The target is the excisionase from Lactococcus.

Target sequence: MDINNFPDKLFTKKQLLEKFFPAIHKSTLERYMRDINKNDDFKEIISRPTSQMTLINAKGFFLYLKYKESQLHK

Starting nanobody, numbered sequentially along its chain: ELQLVESGGGLVQAGGSLTVSCAASGFPFEIFDFHWSRQAPGKERELVATIGLEGPTKYADTVKGRFTISRDNAKNTLYLQMNSLKPEDTAMYYCARGTAYSSGRIYWGQGTQVTVSG

This is the structural model for those sequences.
């Protein structure tokens, strides 16, 4: 996959899945987000500007998925 | 554990050349951006050169044309080739890992000293 297809911009969870990751189920995204919040390298890709709004950087999330894939080689 | 280890610093005469290296471990090198920065005594750390995960480079005006940043993803190593060195290039040189997205955390190495005499 080409990193240039994933903009350095924030999206809601719904927008992220619909626009960029249609094969990822919502429950899977929620699990990834819990793991991301515990990872000092990636936790900054999630932004909560209000208590009721969660935004995710699309390029950051793609890189997180590549990071996860690389961990399978270890 | 994440590690960035610079090496290759030393004493060099003005007009000379030197390559410094940054060996990285504990993370997948190929998905991150990197840069070199330097800090001379009594001065603030300044950005020298950047290289993106797909290869685009950018240089500070003070080093453009003389320095070349490069990366070897197979060896997990970042390089800075420094040519036509001047006494004002004397500094501690640090490699750093950044990300392709603007909110990413930056990690720093401990630095390698470059001293240009004459």
């Amino acid at each position: 996959m080409d990193i240039n297809n994933f903009p350095d911009k924030l999206f809601t969870k719904k927008q992220l899945l619909e626009k960029f990751f249609p094969a990822i189920h919502k429950s899977t995204l929620e699990r990834y987000m819990r793991d991301i919040n515990k990872n000092d390298d990636f936790k900054e890709i999630i932004s909560r500007p209000t208590s009721q709004m969660t935004l995710i950087n699309a390029k950051g999330f793609f890189l997180y998925l590549k990071y996860k894939e690389s961990q399978l080689h270890k | 554990e994440l590690q960035l280890v610079e090496s290759g610093g030393g004493l060099v005469q003005a007009g000379g050349s030197l390559t410094v290296s940054c060996a990285a471990s504990g993370f997948p090198f190929e998905i991150f951006d990197f840069h070199w920065s330097r800090q001379a005594p009594g001065k603030e750390r300044e950005l020298v050169a950047t290289i993106g995960l797909e290869g685009p480079t950018k240089y500070a005006d003070t080093v453009k044309g003389r320095f070349t940043i490069s990366r070897d993803n197979a060896k997990n190593t970042l390089y800075l080739q420094m040519n036509s060195l001047k006494p004002e290039d004397t500094a501690m040189y640090y490699c750093a890992r950044g990300t392709a997205y603007s909110s990413g955390r930056i990690y720093w190495g401990q630095g390698t000293q470059v001293t240009v005499s004459g």

All structures and outcomes here are computed predictions, not measurements, and real binding may differ.

## Round 1: P28T and E54D

The predicted binding call for P28T with E54D is about unchanged, so the starting design remains the current lead. In CDR1, P28 rests against target Y67 and S70, while threonine keeps only Y67. In CDR2, E54 touches target I3 and hydrogen-bonds to N4, but lies near the like-charged D2. The shorter aspartate merely grazes I3, so lost contacts and reduced repulsion may offset each other. Elsewhere, binder R105 trades its salt bridge with target D40 for a backbone hydrogen bond to E44.

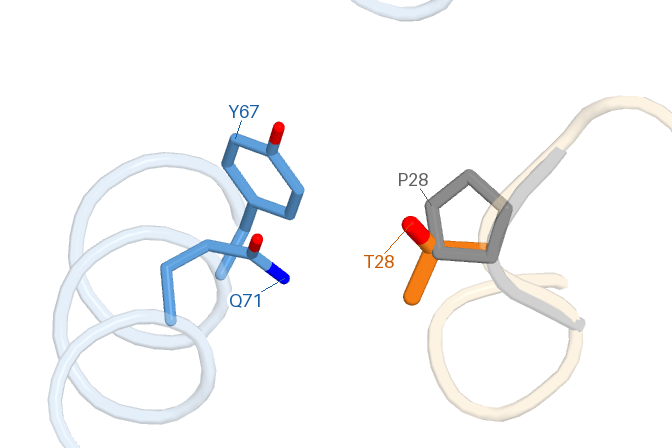
P28T near target Y67 and Q71, with the old side chain gray, the new one orange and target residues blue. Dashes in these pictures mark polar contacts in a single prediction; only those that persist from model to model count as bonds in the text.

## Round 2: R105H

R105H is predicted to be detrimental to binding. The CDR3 arginine forms a salt bridge with target D40, and the variant with the shorter, mostly neutral histidine cannot be placed reliably. Round 1 loses that bridge at no net cost, so the bridge alone is an unlikely explanation.

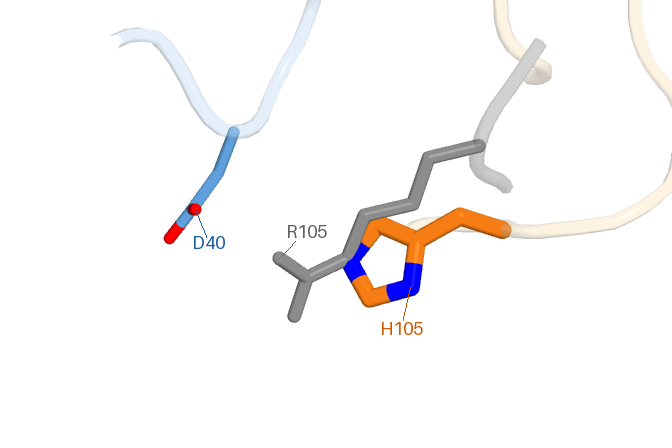
R105H laid onto the earlier pose, beside target D40.

## Round 3: G26I and F27M

The variant with G26I and F27M is expected to lose affinity. Neither original CDR1 residue contacts the target steadily, and the variant has no dependable pose, so contacts do not explain the loss. The glycine or the aromatic ring may help shape the loop.

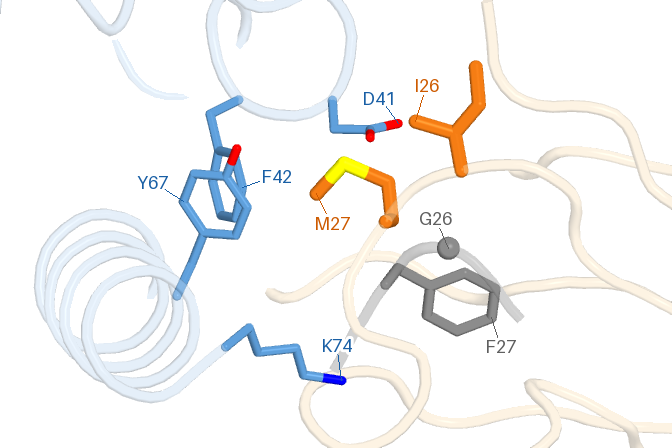
G26I and F27M with target D41, F42, Y67 and K74.

## Round 4: L53R

The L53R variant shows reduced binding in the prediction. L53 in CDR2 lies against target I3, and with arginine the binder's position becomes uncertain. A long, charged side chain probably suits this hydrophobic contact poorly.

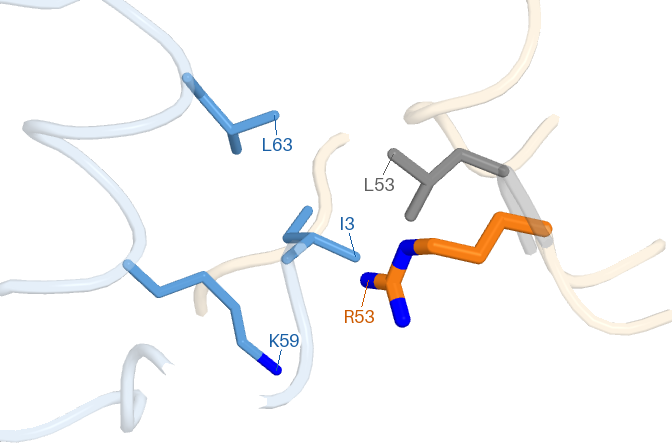
L53R with target I3, K59 and L63.

## Round 5: G26R and Y101L

Modelled binding after G26R and Y101L is weaker. In CDR3, Y101 nestles against target I45, G60 and L63 and hydrogen-bonds to the backbone of D41. Leucine lacks both ring and hydroxyl, and no convincing complex emerges. Losing tyrosine is a plausible cause, but its effect cannot be separated from that of G26R in CDR1.

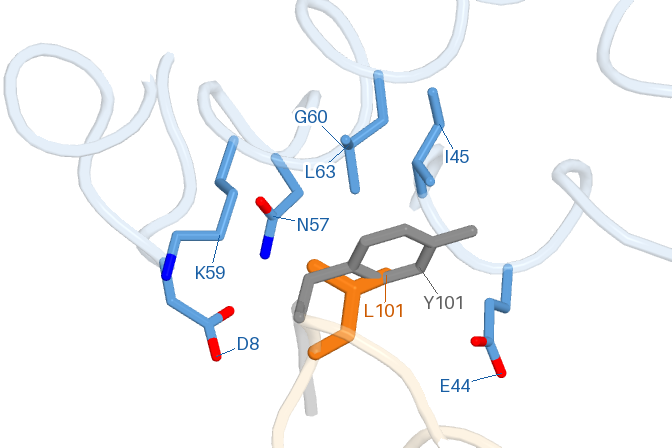
Y101L among target residues including I45, N57, G60 and L63.

## Round 6: E54W

The E54W variant underperforms the current lead in computed binding. Tryptophan removes the negative charge near target D2, but also replaces the CDR2 side chain that hydrogen-bonds to target N4. The pose is unresolved, perhaps because the bulky ring fits poorly beside the target's N-terminus.

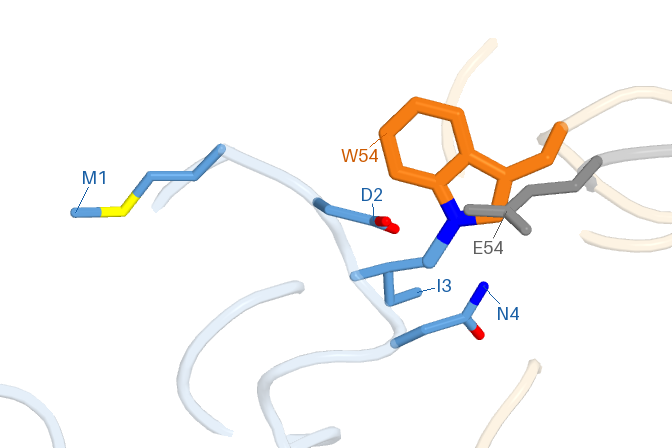
E54W with target M1, D2, I3 and N4.

## Round 7: G26R and S102R

For G26R with S102R, the predicted call is weakened binding. G26 has no stable target partner, whereas S102 in CDR3 makes a backbone hydrogen bond to target D8. Arginine might seem a good match for that aspartate, yet the variant finds no clear binding position. Either mutation could be responsible.

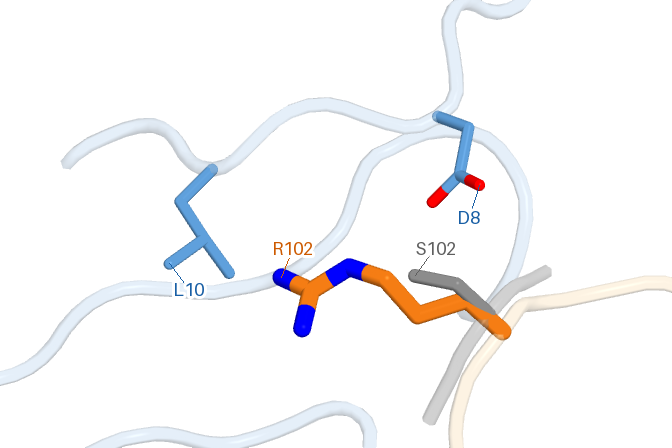
S102R with target D8 and L10.

## Round 8: A100V

Applied to this binder, A100V is predicted to harm binding. The CDR3 alanine lightly brushes target I3, D8, K59 and L63, and valine leaves the complex poorly defined. Those light contacts may mark a tight space with little room for a larger side chain.

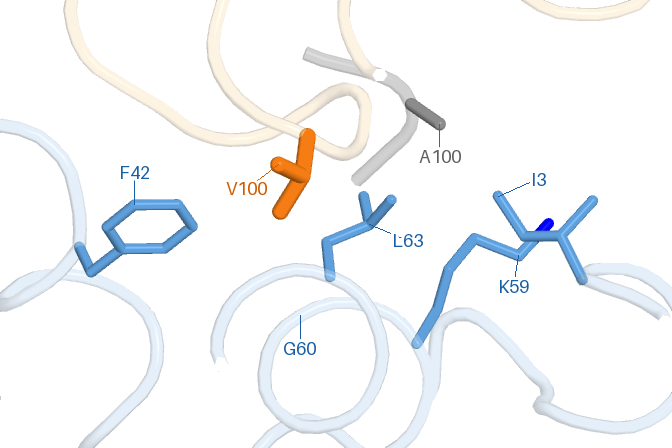
A100V laid onto the earlier pose, with target I3, F42, K59, G60 and L63.

## Round 9: L53V and E54D

The variant with L53V and E54D is expected to gain affinity, and it becomes the current lead. Both CDR2 side chains shorten. V53 keeps the contact with target I3, while D54 gives up I3 and N4 and stays near the like-charged D2.

Elsewhere, binder I31 gains contact with target F42, and binder F32 with target D41. Binder P28, I31 and R105 lose their links to target S70, K66 and D40, respectively. A more compact CDR2 may let CDR1 settle differently, though neither mutation is tested alone.

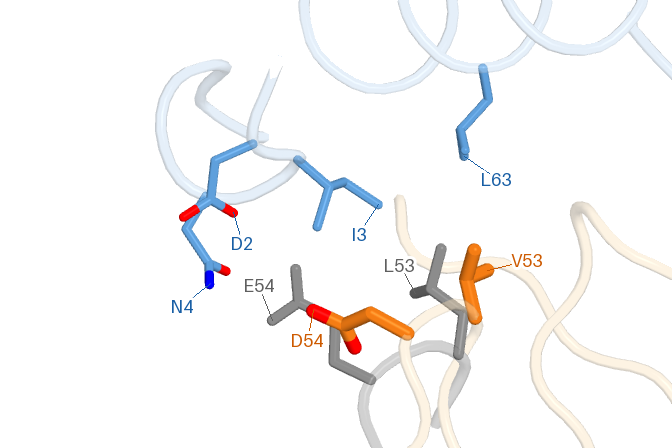
L53V and E54D with target D2, I3, N4 and L63.

## Round 10: P28N and Y101T

The variant with P28N and Y101T shows greatly reduced predicted binding. It replaces both the proline against target Y67 and the aromatic ring against target I45, G60 and L63, and yields no trustworthy pose. Small polar residues probably cover these surfaces poorly, although each mutation's share of the loss is unknown.

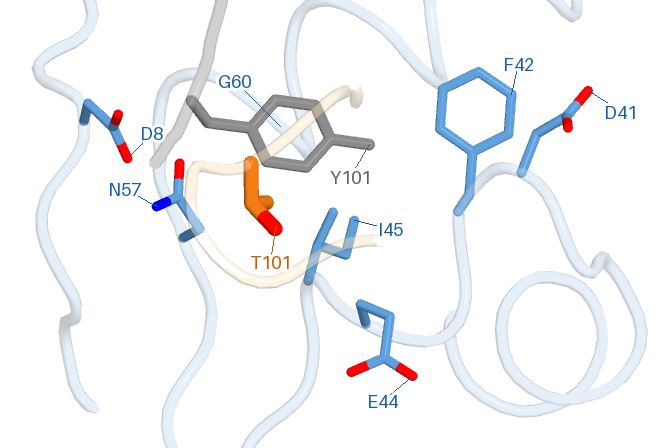
Y101T among target residues including D41, I45, N57 and G60.

## Round 11: F32Y and R97Y

Computed binding after F32Y and R97Y is weaker. In the current lead, both residues engage target D41, F32 in CDR1 by packing and R97 in CDR3 through a salt bridge. Afterward, Y32 only skims target Y67, and Y97 has no lasting partner.

The binder shifts, and its Y101 loses target L63 and the hydrogen bond to D41. New contacts, including a salt bridge from binder D54 to target K59, apparently do not make up for the loosened hold on D41.

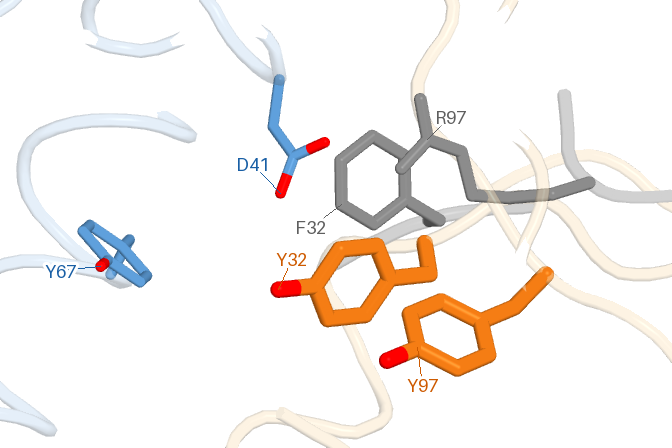
F32Y and R97Y with target D41 and Y67.

## Round 12: S102R

On its own, S102R is predicted to underperform the current lead. The serine now hydrogen-bonds to target D8 through both backbone and side chain, while the arginine variant has no settled placement. With the mutation isolated, the result suggests that a small polar residue suits D8 better than a long, oppositely charged one.

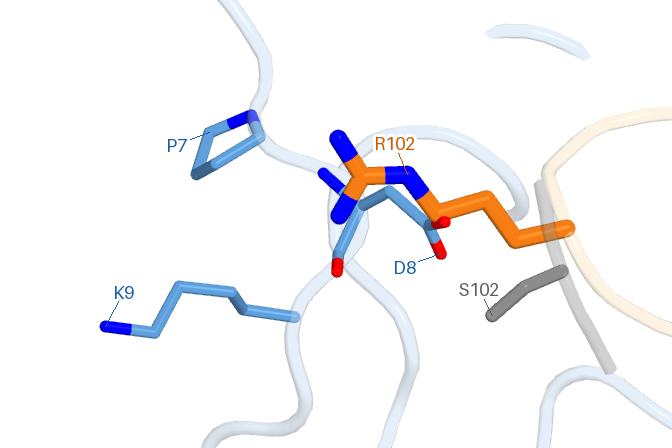
S102R laid onto the earlier pose, with target P7, D8 and K9.

## Round 13: V53L and G104R

The computed call for V53L with G104R is sharply weakened binding. V53 contacts target I3, G104 in CDR3 just grazes target E44, and the variant's pose is unreliable. Leucine at 53 is compatible with the starting pose, which casts suspicion on replacing the small, flexible glycine, but the pair does not isolate a cause.

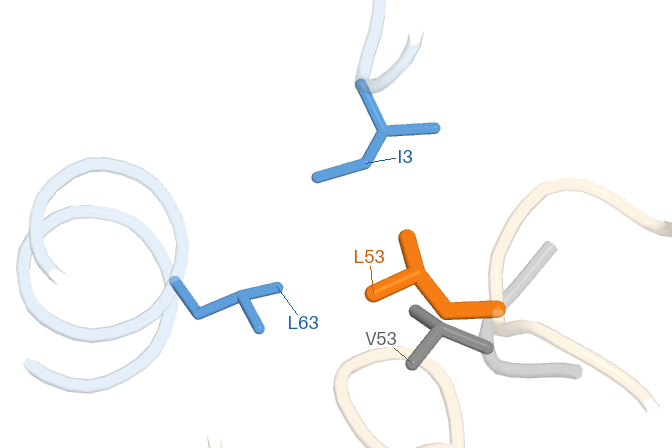
V53L with target I3 and L63.

## Round 14: I31M

I31M is predicted to be highly beneficial for binding, and it joins L53V and E54D in the current lead. Where the CDR1 isoleucine meets target F42, methionine reaches F42, K66 and Y67. Its longer, unbranched chain probably fits better between the aromatic rings and the nonpolar stem of the lysine. Binder P28 and F32 also gain contact with target F42, although binder Y101 loses its hydrogen bond to target D41.

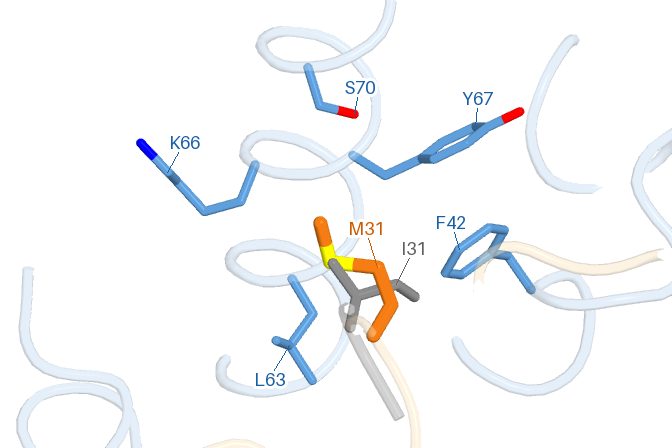
I31M with target F42, L63, K66, Y67 and S70.

## Round 15: A100M

The A100M variant is expected to lose much of its affinity. Alanine still sits lightly against target I3, D8, K59 and L63, and methionine gives no credible pose. With both branched valine and flexible methionine disfavored, size is the likely limit here.

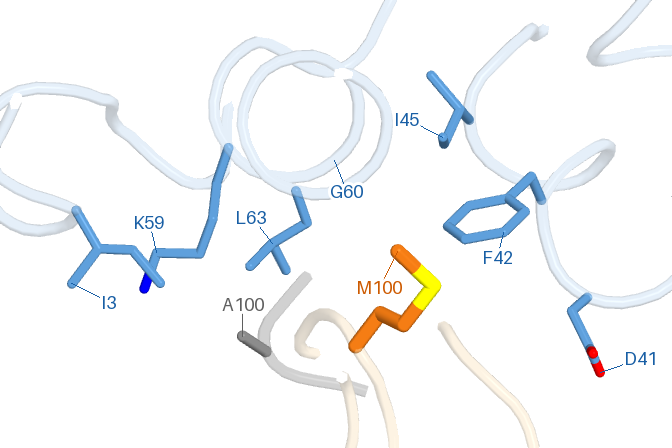
A100M among target residues including I3, F42, K59 and L63.

## Round 16: R105Y

The R105Y variant shows much poorer modelled binding. R105 now lies along target E44, without its original bridge to D40, and tyrosine leaves the binder's placement in doubt. Together with R105H, this suggests that a flexible, positive side chain suits this acidic stretch better than a ring.

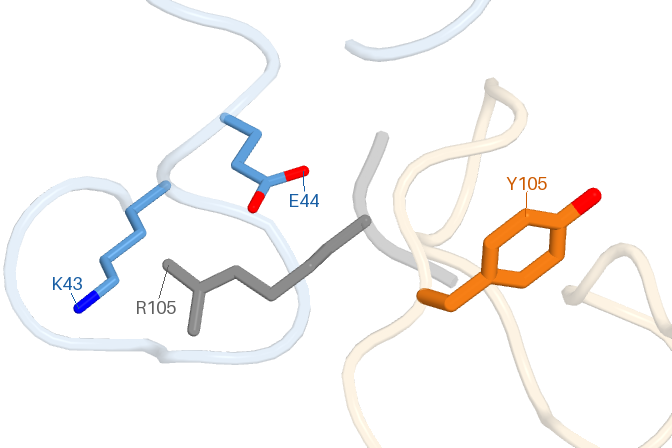
R105Y with target K43 and E44.

## Round 17: P28T

Predicted binding after P28T is far weaker. The CDR1 proline now rests on target F42 and Y67, and the threonine variant cannot be positioned with confidence. The same mutation is tolerated alongside E54D in round 1, so proline's shape or rigidity may matter more once CDR1 gathers around target F42.

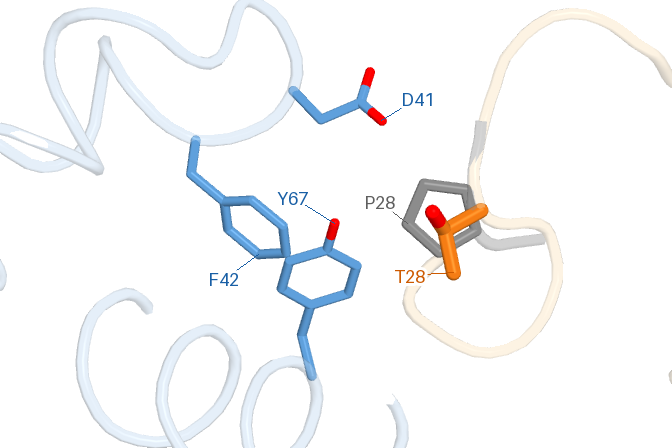
P28T with target D41, F42 and Y67.

## What the target asks of a binder

The best design is the lead from round 14, carrying I31M, L53V and E54D. Its predicted binding is far better than that of the starting nanobody, with moderate confidence in the modelled interface.

Final sequence: ELQLVESGGGLVQAGGSLTVSCAASGFPFEMFDFHWSRQAPGKERELVATIGVDGPTKYADTVKGRFTISRDNAKNTLYLQMNSLKPEDTAMYYCARGTAYSSGRIYWGQGTQVTVSG

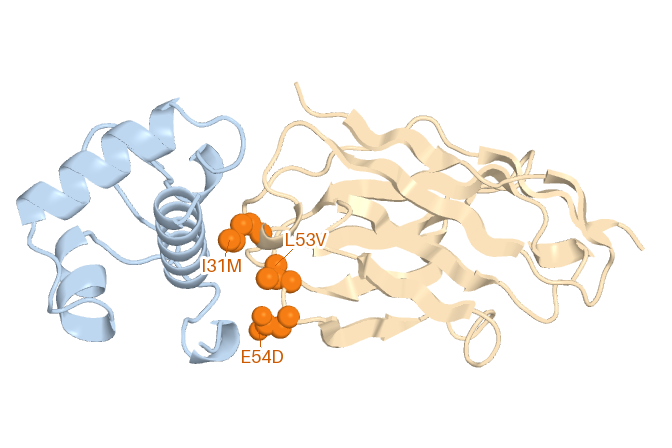
The final complex, with the target pale blue, the binder pale orange and the side chains changed by I31M, L53V and E54D as orange spheres.

The predictions favor a nonpolar CDR1 surface around target F42 and Y67, built from binder P28, M31 and F32. Methionine at 31, which also reaches target K66, gives the clearest gain from a single mutation. In CDR2, they favor the compact pair V53 and D54 near target I3, even with the like-charged D2 close by.

In CDR3, the favored design keeps aromatic Y101 against target I45, N57, G60 and L63, and positive R97 paired with target D41, though both positions are only changed alongside other mutations. Small polar S102 and S103 supply hydrogen bonds to target D8 and the backbone of E44, respectively. Binder position 105 prefers arginine to the rings tried, and position 100 prefers alanine to larger hydrophobic residues.

The predictions also argue against arginine at binder positions 53 and 102, tryptophan at 54, and threonine at 28 in the final design. Every pair that replaces binder G26 or G104 fares worse too. Overall, they favor close nonpolar packing and the existing CDR3 residues over added positive charge, despite the acidic residues at this site.